The target, an ArsR regulatory protein from Actinomycetes: MPEEVLAIINAIGNSARTEMLRHLSSRAMSTRELADAVGVEHSRILRHLAVLEDLDLVVADHPRGQRRGVGRVVLWTTNRKRVEELGRRWTDYATSRRPSSAAQD

The starting design, a 75-residue minibinder: QSIEDRFVDLFGEKLEKNLAAGKRSFLDVFEVLNAAAIEVVKSDGSSLPPDEANFADLPEDTLERAYKVFKEKIQ

Computed backbone of the complex, before any changes:
């Protein structure tokens, strides 16, 4: 199994992270808004976002190292092009393993 | 063929069919997979919070049952 397929499973094979990707596809959200929407404690949301960001599945409006500070709100969005790309890579891998459909000699 | 390989192949087949039919996206198919995994984990009496239930961490006998549930849900 290719490393890419394993990485996809590790990142998206979790209901909270999939739900986050869905919410962040509809609008930009803060970690507080995500915590409320998903029903998951804030520090866990940060951990889930780090997992998704490592695959470029989500994007923050502030660079790393500039996300902390009094009154600072970081907004996140889903990288839709990246989600689509990973889906294509999965489909390509799975179809390359598919037995021939031709009934033949 | 490992149970993981069977999941990858079934997932890919269903994704291809659903995309061609305009029914389900990549995330939609994953949502079905994750729902199947949660259903099986809950039926085993696990107290693990849903956000800590990772498909990749499921033991093989649990994966076998999740495969059947996923297959039925993704029709």
């Amino acid at each position: 199994m290719p490393e890419e397929v394993l990485a996809i499973i590790n990142a998206i094979g979790n209901s909270a992270r999939t739900e986050m990707l869905r919410h962040l596809s509809s609008r930009a959200m803060s970690t507080r808004e995500l915590a409320d929407a998903v029903g998951v404690e804030h520090s866990r949301i940060l951990r889930h976002l780090a997992v998704l960001e490592d695959l470029d599945l989500v994007v923050a409006d502030h660079p790393r190292g500039q996300r902390r500070g009094v009154g600072r709100v970081v907004l996140w969005t889903t990288n839709r092009k990246r989600v689509e790309e990973l889906g294509r890579r999965w489909t390509d891998y799975a179809t390359s393993r598919r037995p021939s459909s031709a009934a033949q000699d | 063929q490992s149970i993981e390989d069977r999941f990858v192949d079934l997932f890919g087949e269903k994704l291809e069919k659903n995309l061609a039919a305009g029914k389900r996206s990549f995330l939609d198919v994953f949502e079905v997979l994750n729902a199947a995994a949660i259903e099986v984990v809950k039926s085993d009496g696990s107290s693990l919070p849903p956000d800590e239930a990772n498909f990749a961490d499921l033991p093989e006998d649990t994966l076998e049952r999740a495969y059947k549930v996923f297959k039925e849900k993704i029709q």

The binder's first two helices lie against a largely hydrophobic patch around the target's I12 and W90. A binder loop runs past target G13 and N14 toward a polar area containing R44, R47 and H48.

All structures and binding outcomes here are computational predictions, presumably sensible estimates but not measured results. Each round mutates the parent, the best binder so far.

## Round 1: E4L

The binder with E4L should bind the target more tightly than the parent. In the first helix, E4 only grazes target M1, whereas leucine packs against it. A nonpolar neighbor probably suits methionine better, even though salt bridges to target R97 and R47 disappear elsewhere. E4L is carried forward.

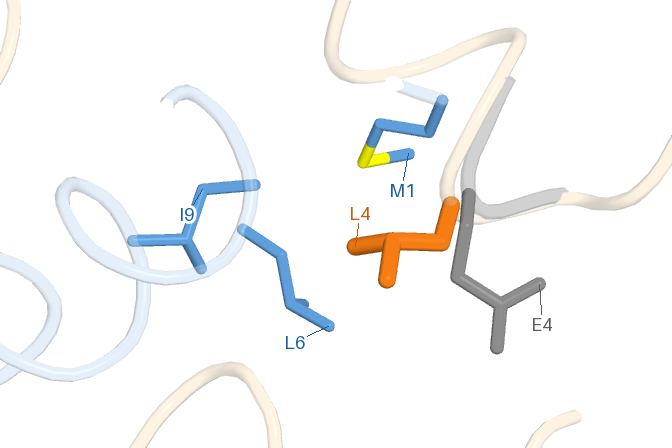
E4L beside target M1, L6 and I9, with the old side chain gray, the new one orange and target residues blue. These views use one predicted model apiece and draw its polar contacts as dashes; the discussion ignores those that don't recur across predictions.

## Round 2: D9H, E16D, A53I

Against the parent, the D9H, E16D, A53I variant wins on predicted affinity. In the first helix, H9 trades a salt bridge with target R97 for packing on Y93 and A94, and D16 trades one with target R98 for packing on T91 and T95. Loop residue 53 keeps its backbone hydrogen bond to target N14. Closer packing may outweigh the lost charge pairs, but no single mutation can be credited. All three stay.

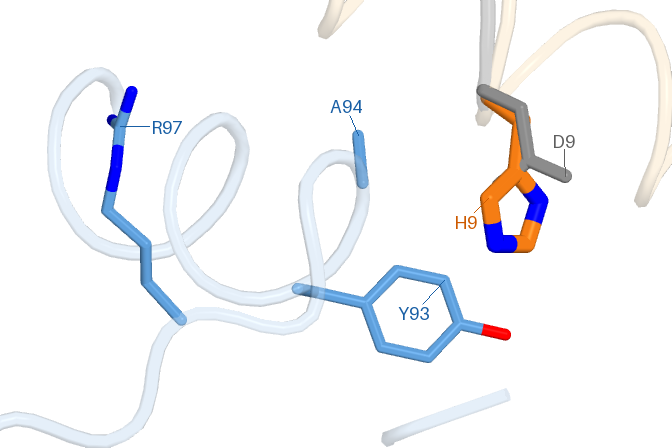
D9H with target Y93, A94 and R97.

## Round 3: L19M, A20K

After L19M and A20K, the binder is expected to lose affinity relative to the parent. Neither first-helix position holds a steady contact with the target, before or after. Binder F26 slips off target L86, but the link to these mutations is unclear. Both are dropped.

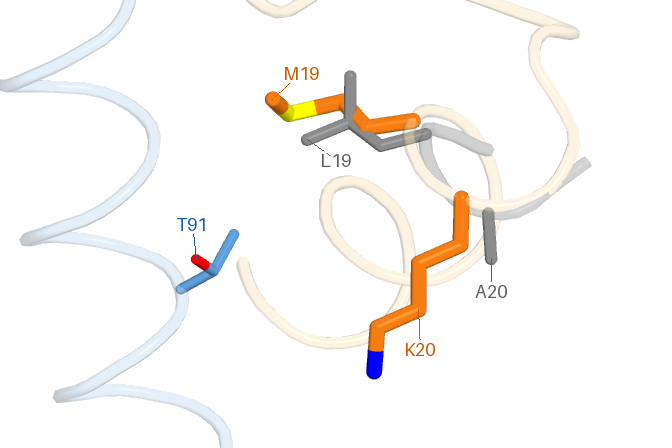
L19M and A20K with target T91.

## Round 4: L19M

With L19M alone, the binder should bind about as well as the parent, which stays in place. Methionine, like leucine, makes no lasting target contact here. This points to A20K as the likely problem in round 3.

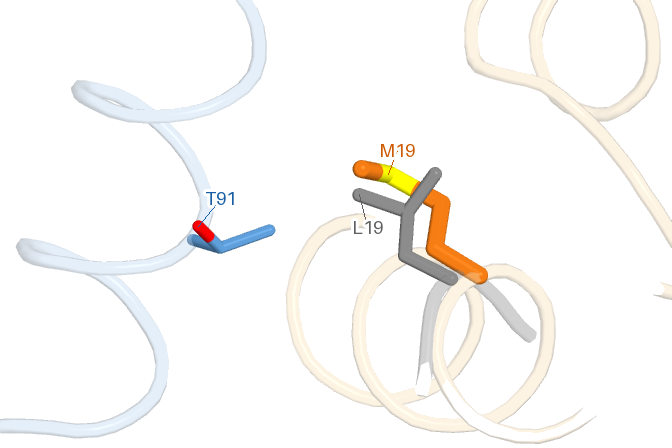
L19M with target T91.

## Round 5: F30W, E31A

The F30W, E31A variant loses to the parent on predicted affinity. In the second helix, W30 keeps phenylalanine's contacts with target I12, G13 and W90, and exchanges I8 for I9. A31 gives up glutamate's salt bridge with target R22 and its packing on T18. That lost pairing is a plausible cause, though the mutations are not separated. Neither is kept.

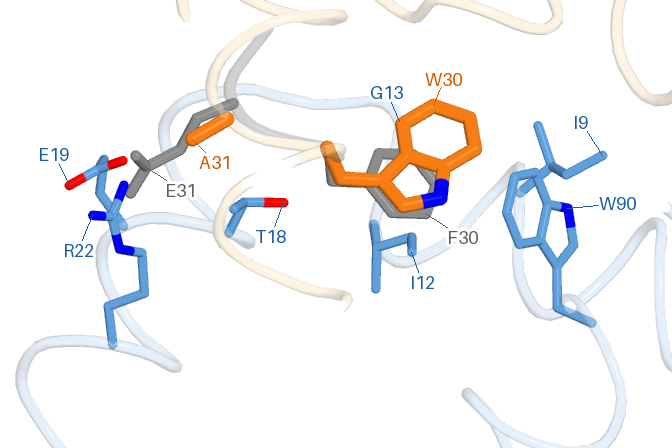
F30W and E31A among target I9, I12, G13, T18, R22 and W90.

## Round 6: F30Y, E31H

After F30Y and E31H, the binder shows a large predicted loss in affinity relative to the parent. Y30 still touches target I12 and W90 but leaves I8 and G13 for T18. H31 merely brushes target E19 and R22, with no salt bridge. A hydroxyl in a greasy patch and the missing negative charge could both hurt. The parent stands.

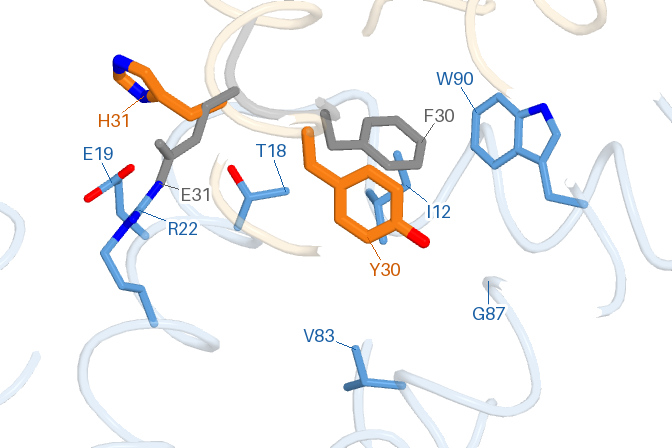
F30Y and E31H among target I12, T18, E19, R22 and W90.

## Round 7: F30W, F55I

The binder with F30W and F55I should bind more tightly than the parent. W30 again lies against target I9, I12, G13 and W90, this time with binder E31 intact. In the loop, I55 retains the backbone hydrogen bond to target G13 but lets go of I9, which binder L4 now reaches. The larger ring and smaller loop residue may share the space well, though neither is tested alone. Both are carried forward.

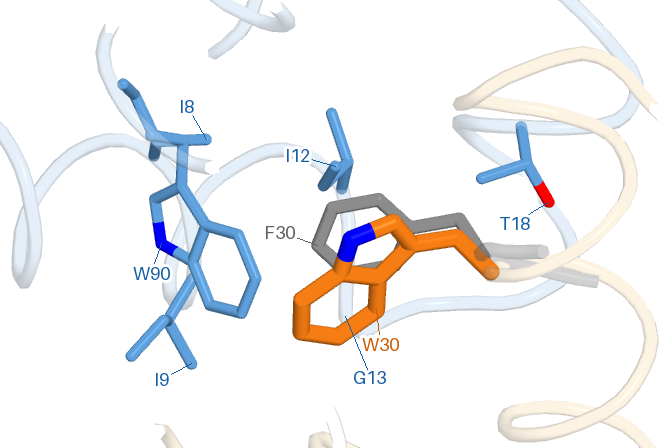
F30W among target I8, I9, I12, G13, T18 and W90.

## Round 8: E13I, F26A, N34Y

Against the parent, the E13I, F26A, N34Y variant loses heavily on predicted affinity. Binder position 13 hardly meets the target either way. In the second helix, A26 cannot reproduce the ring's packing on target I12, G87 and W90. Y34 rests on target S15 and T18 but forfeits asparagine's hydrogen bonds to T18 and the backbone of I12 and N14. Either loss could be costly, and all three mutations are discarded.

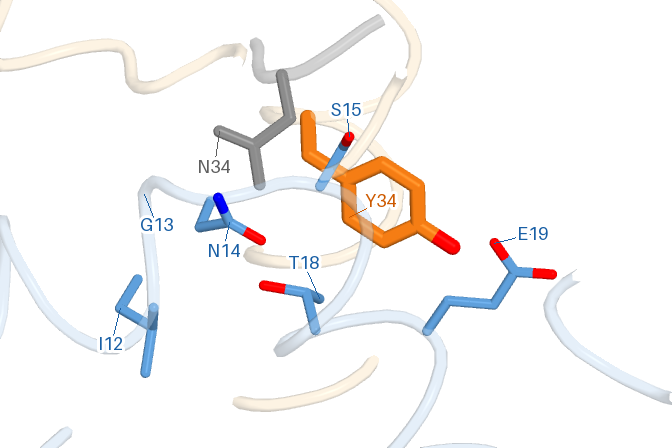
N34Y with target I12, G13, N14, S15 and T18.

## Round 9: L15A, A20K, S47K

After L15A, A20K and S47K, the binder is predicted to fall below the parent in affinity. In the first helix, L15 spans target W90 and T91, while alanine reaches only W90. Neither lysine finds a steady partner on the target. Thinner packing may contribute, but A20K is already suspect. None is kept.

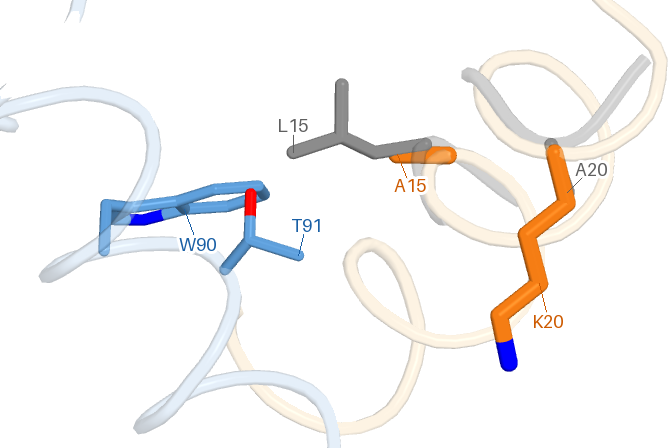
L15A and A20K with target W90 and T91.

## Round 10: L19M

On the current parent, L19M should leave binding about the same. Leucine and methionine both just skim target T91, so the swap presumably matters little to the interface. The parent keeps its leucine.

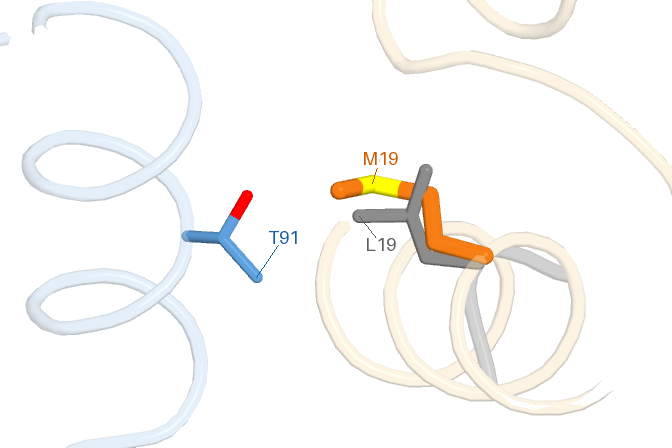
L19M near target T91.

## Round 11: A21S, D61K

The A21S, D61K variant roughly ties the parent on predicted affinity. These positions, in the first and third helices, have no steady target contact, which may be why even a charge reversal passes unnoticed. The parent is unchanged.

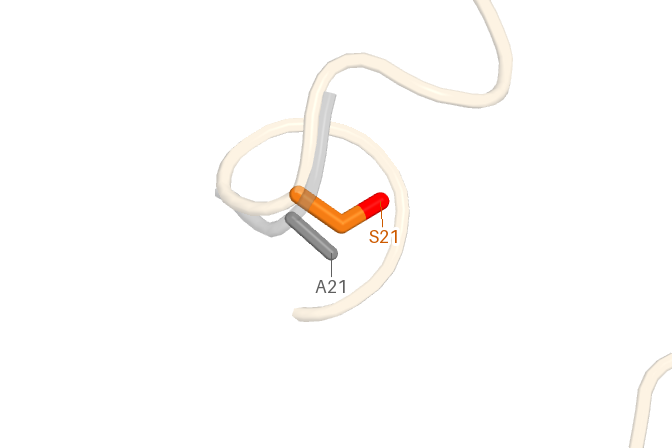
A21S, with no target residue close enough to draw.

## Round 12: A20K, R24Y

After A20K and R24Y, the binder is expected to suffer a large drop in affinity from the parent. Neither position 20 nor loop position 24 steadily contacts the target. Elsewhere, binder L4, D16 and L27 lose their packing on target M1, T91 and I12, respectively. The helices may sit differently, but direct contacts do not explain the drop. Both mutations are dropped.

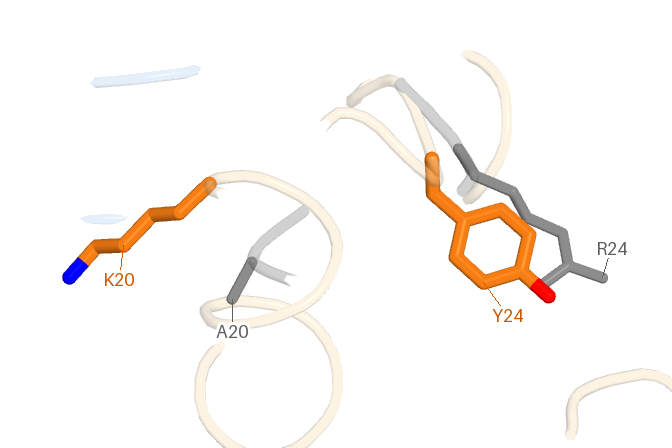
A20K and R24Y, with no target residue near enough to show.

## Round 13: L15M, E31Q, I55R

The binder with L15M, E31Q and I55R should bind far more weakly than the parent. M15 keeps target W90 but loses T91. Q31 hydrogen-bonds to target S15 and E19 instead of pairing with R22. R55 preserves the backbone bond to target G13 and lays a charged side chain against nonpolar I9. Any of these could contribute, although every variant lacking E31 has now fared worse. None is adopted.

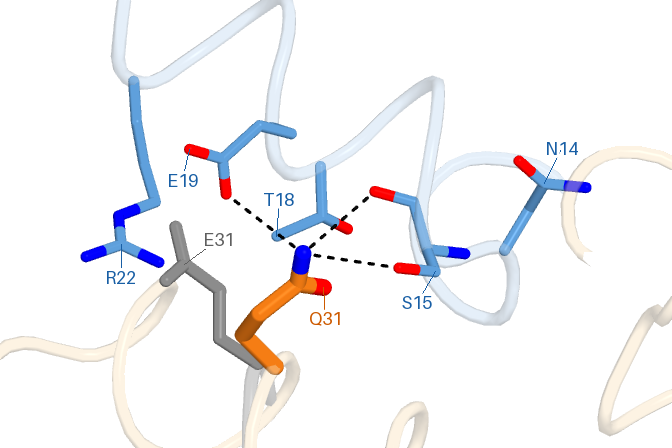
E31Q with target S15, T18, E19 and R22.

## Round 14: D51M

Against the parent, the D51M variant loses on predicted affinity. This loop aspartate packs on target V40, forms a salt bridge with R44 and hydrogen-bonds to H48. Methionine keeps the backbone bond to target N14 but moves to A16, E19 and V38. Its new packing apparently cannot replace those polar partners, so D51 stays.

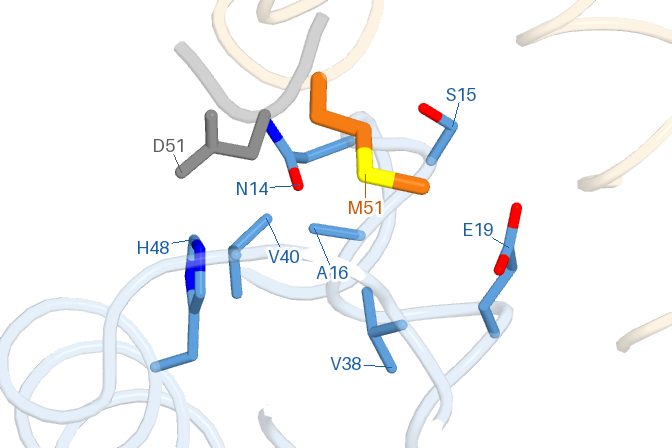
D51M among target N14, A16, E19, V38, V40 and H48.

## Round 15: S47K

After S47K, the binder's predicted affinity is level with the parent's. Neither side chain at this loop position settles against the target, so the lysine probably contributed little to the loss in round 9. The parent is retained.

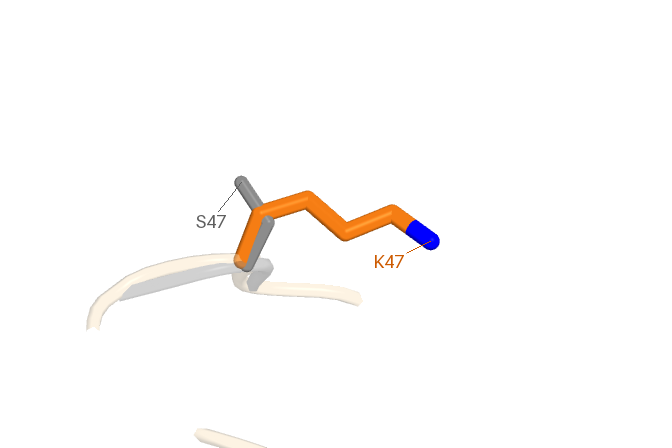
S47K, with no target residue close enough to draw.

## Round 16: L15A

The binder with L15A alone should bind more weakly than the parent. Alanine again touches target W90 but not T91, and neighboring binder D16 loses T91 too. Leucine's bulk seems to help seat the first helix, so L15 stays.

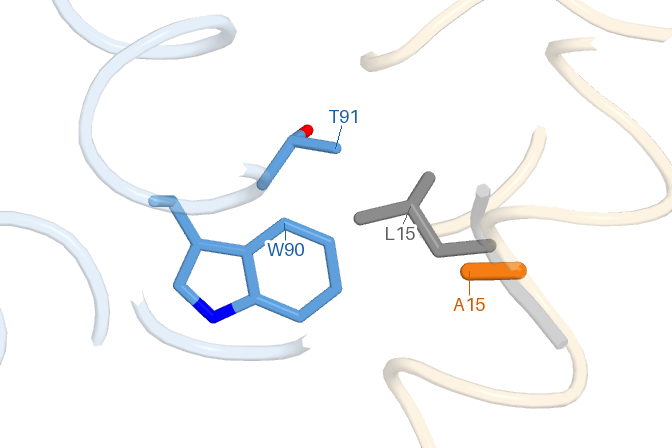
L15A with target W90 and T91.

## Round 17: F11L, I55M

The F11L, I55M variant trails the parent on predicted affinity. In the first helix, L11 still packs on target W90, and in the loop M55 keeps both packing and backbone bonding with target G13. An aromatic ring may suit W90 better, but the unchanged partners leave the cause open. Neither mutation is kept.

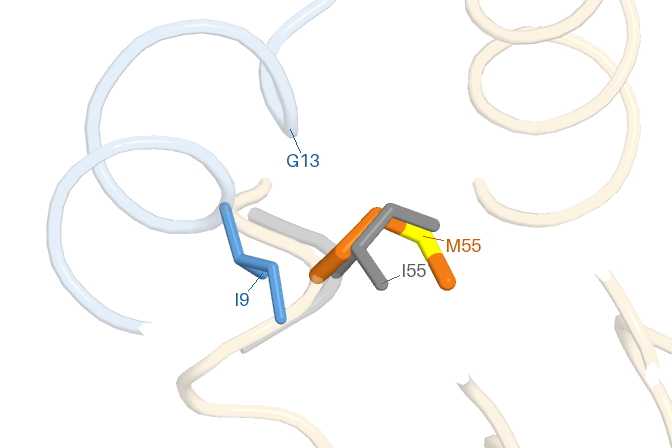
I55M with target I9 and G13.

## The final design

The best design comes from round 7 and carries E4L, D9H, E16D, F30W, A53I and F55I. It is predicted to bind far better than the start, with a confidently modelled interface.

Its sequence: QSILDRFVHLFGEKLDKNLAAGKRSFLDVWEVLNAAAIEVVKSDGSSLPPDEINIADLPEDTLERAYKVFKEKIQ

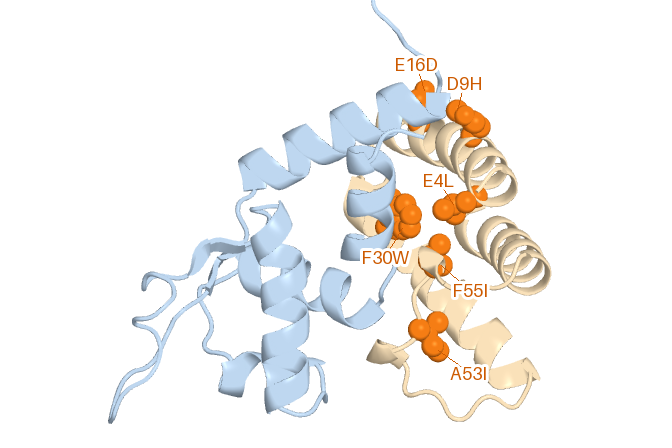
The final complex, with the target pale blue, the binder pale orange and side chains that differ from the start as orange spheres.

## What this target wants

The predictions favor substantial nonpolar side chains over the target's I9, I12 and W90, supplied by binder F11, L15, F26, L27 and W30, with L4 covering target M1. Single mutations support leucine at 4 and 15. W30 and I55 succeed as a pair, as do H9, D16 and I53 as a group.

Around that patch, the predictions favor matched polar partners. The clearest is binder D51, facing target R44 and H48. Binder E31 pairing with target R22, and N34 bonding to the target backbone, also look worth keeping, though both are only changed alongside other residues. Binder loop positions 51, 53 and 55 add backbone hydrogen bonds to target G13 and N14 that survive the side-chain swaps tried.

The changes to avoid, by these predictions, are trimming the hydrophobic contacts to alanine, removing the acids at 31 and 51, and placing lysine at 20, which appears only in losing variants despite making no steady target contact. The swaps tried at binder positions 19, 21, 47 and 61 are predicted to make little difference.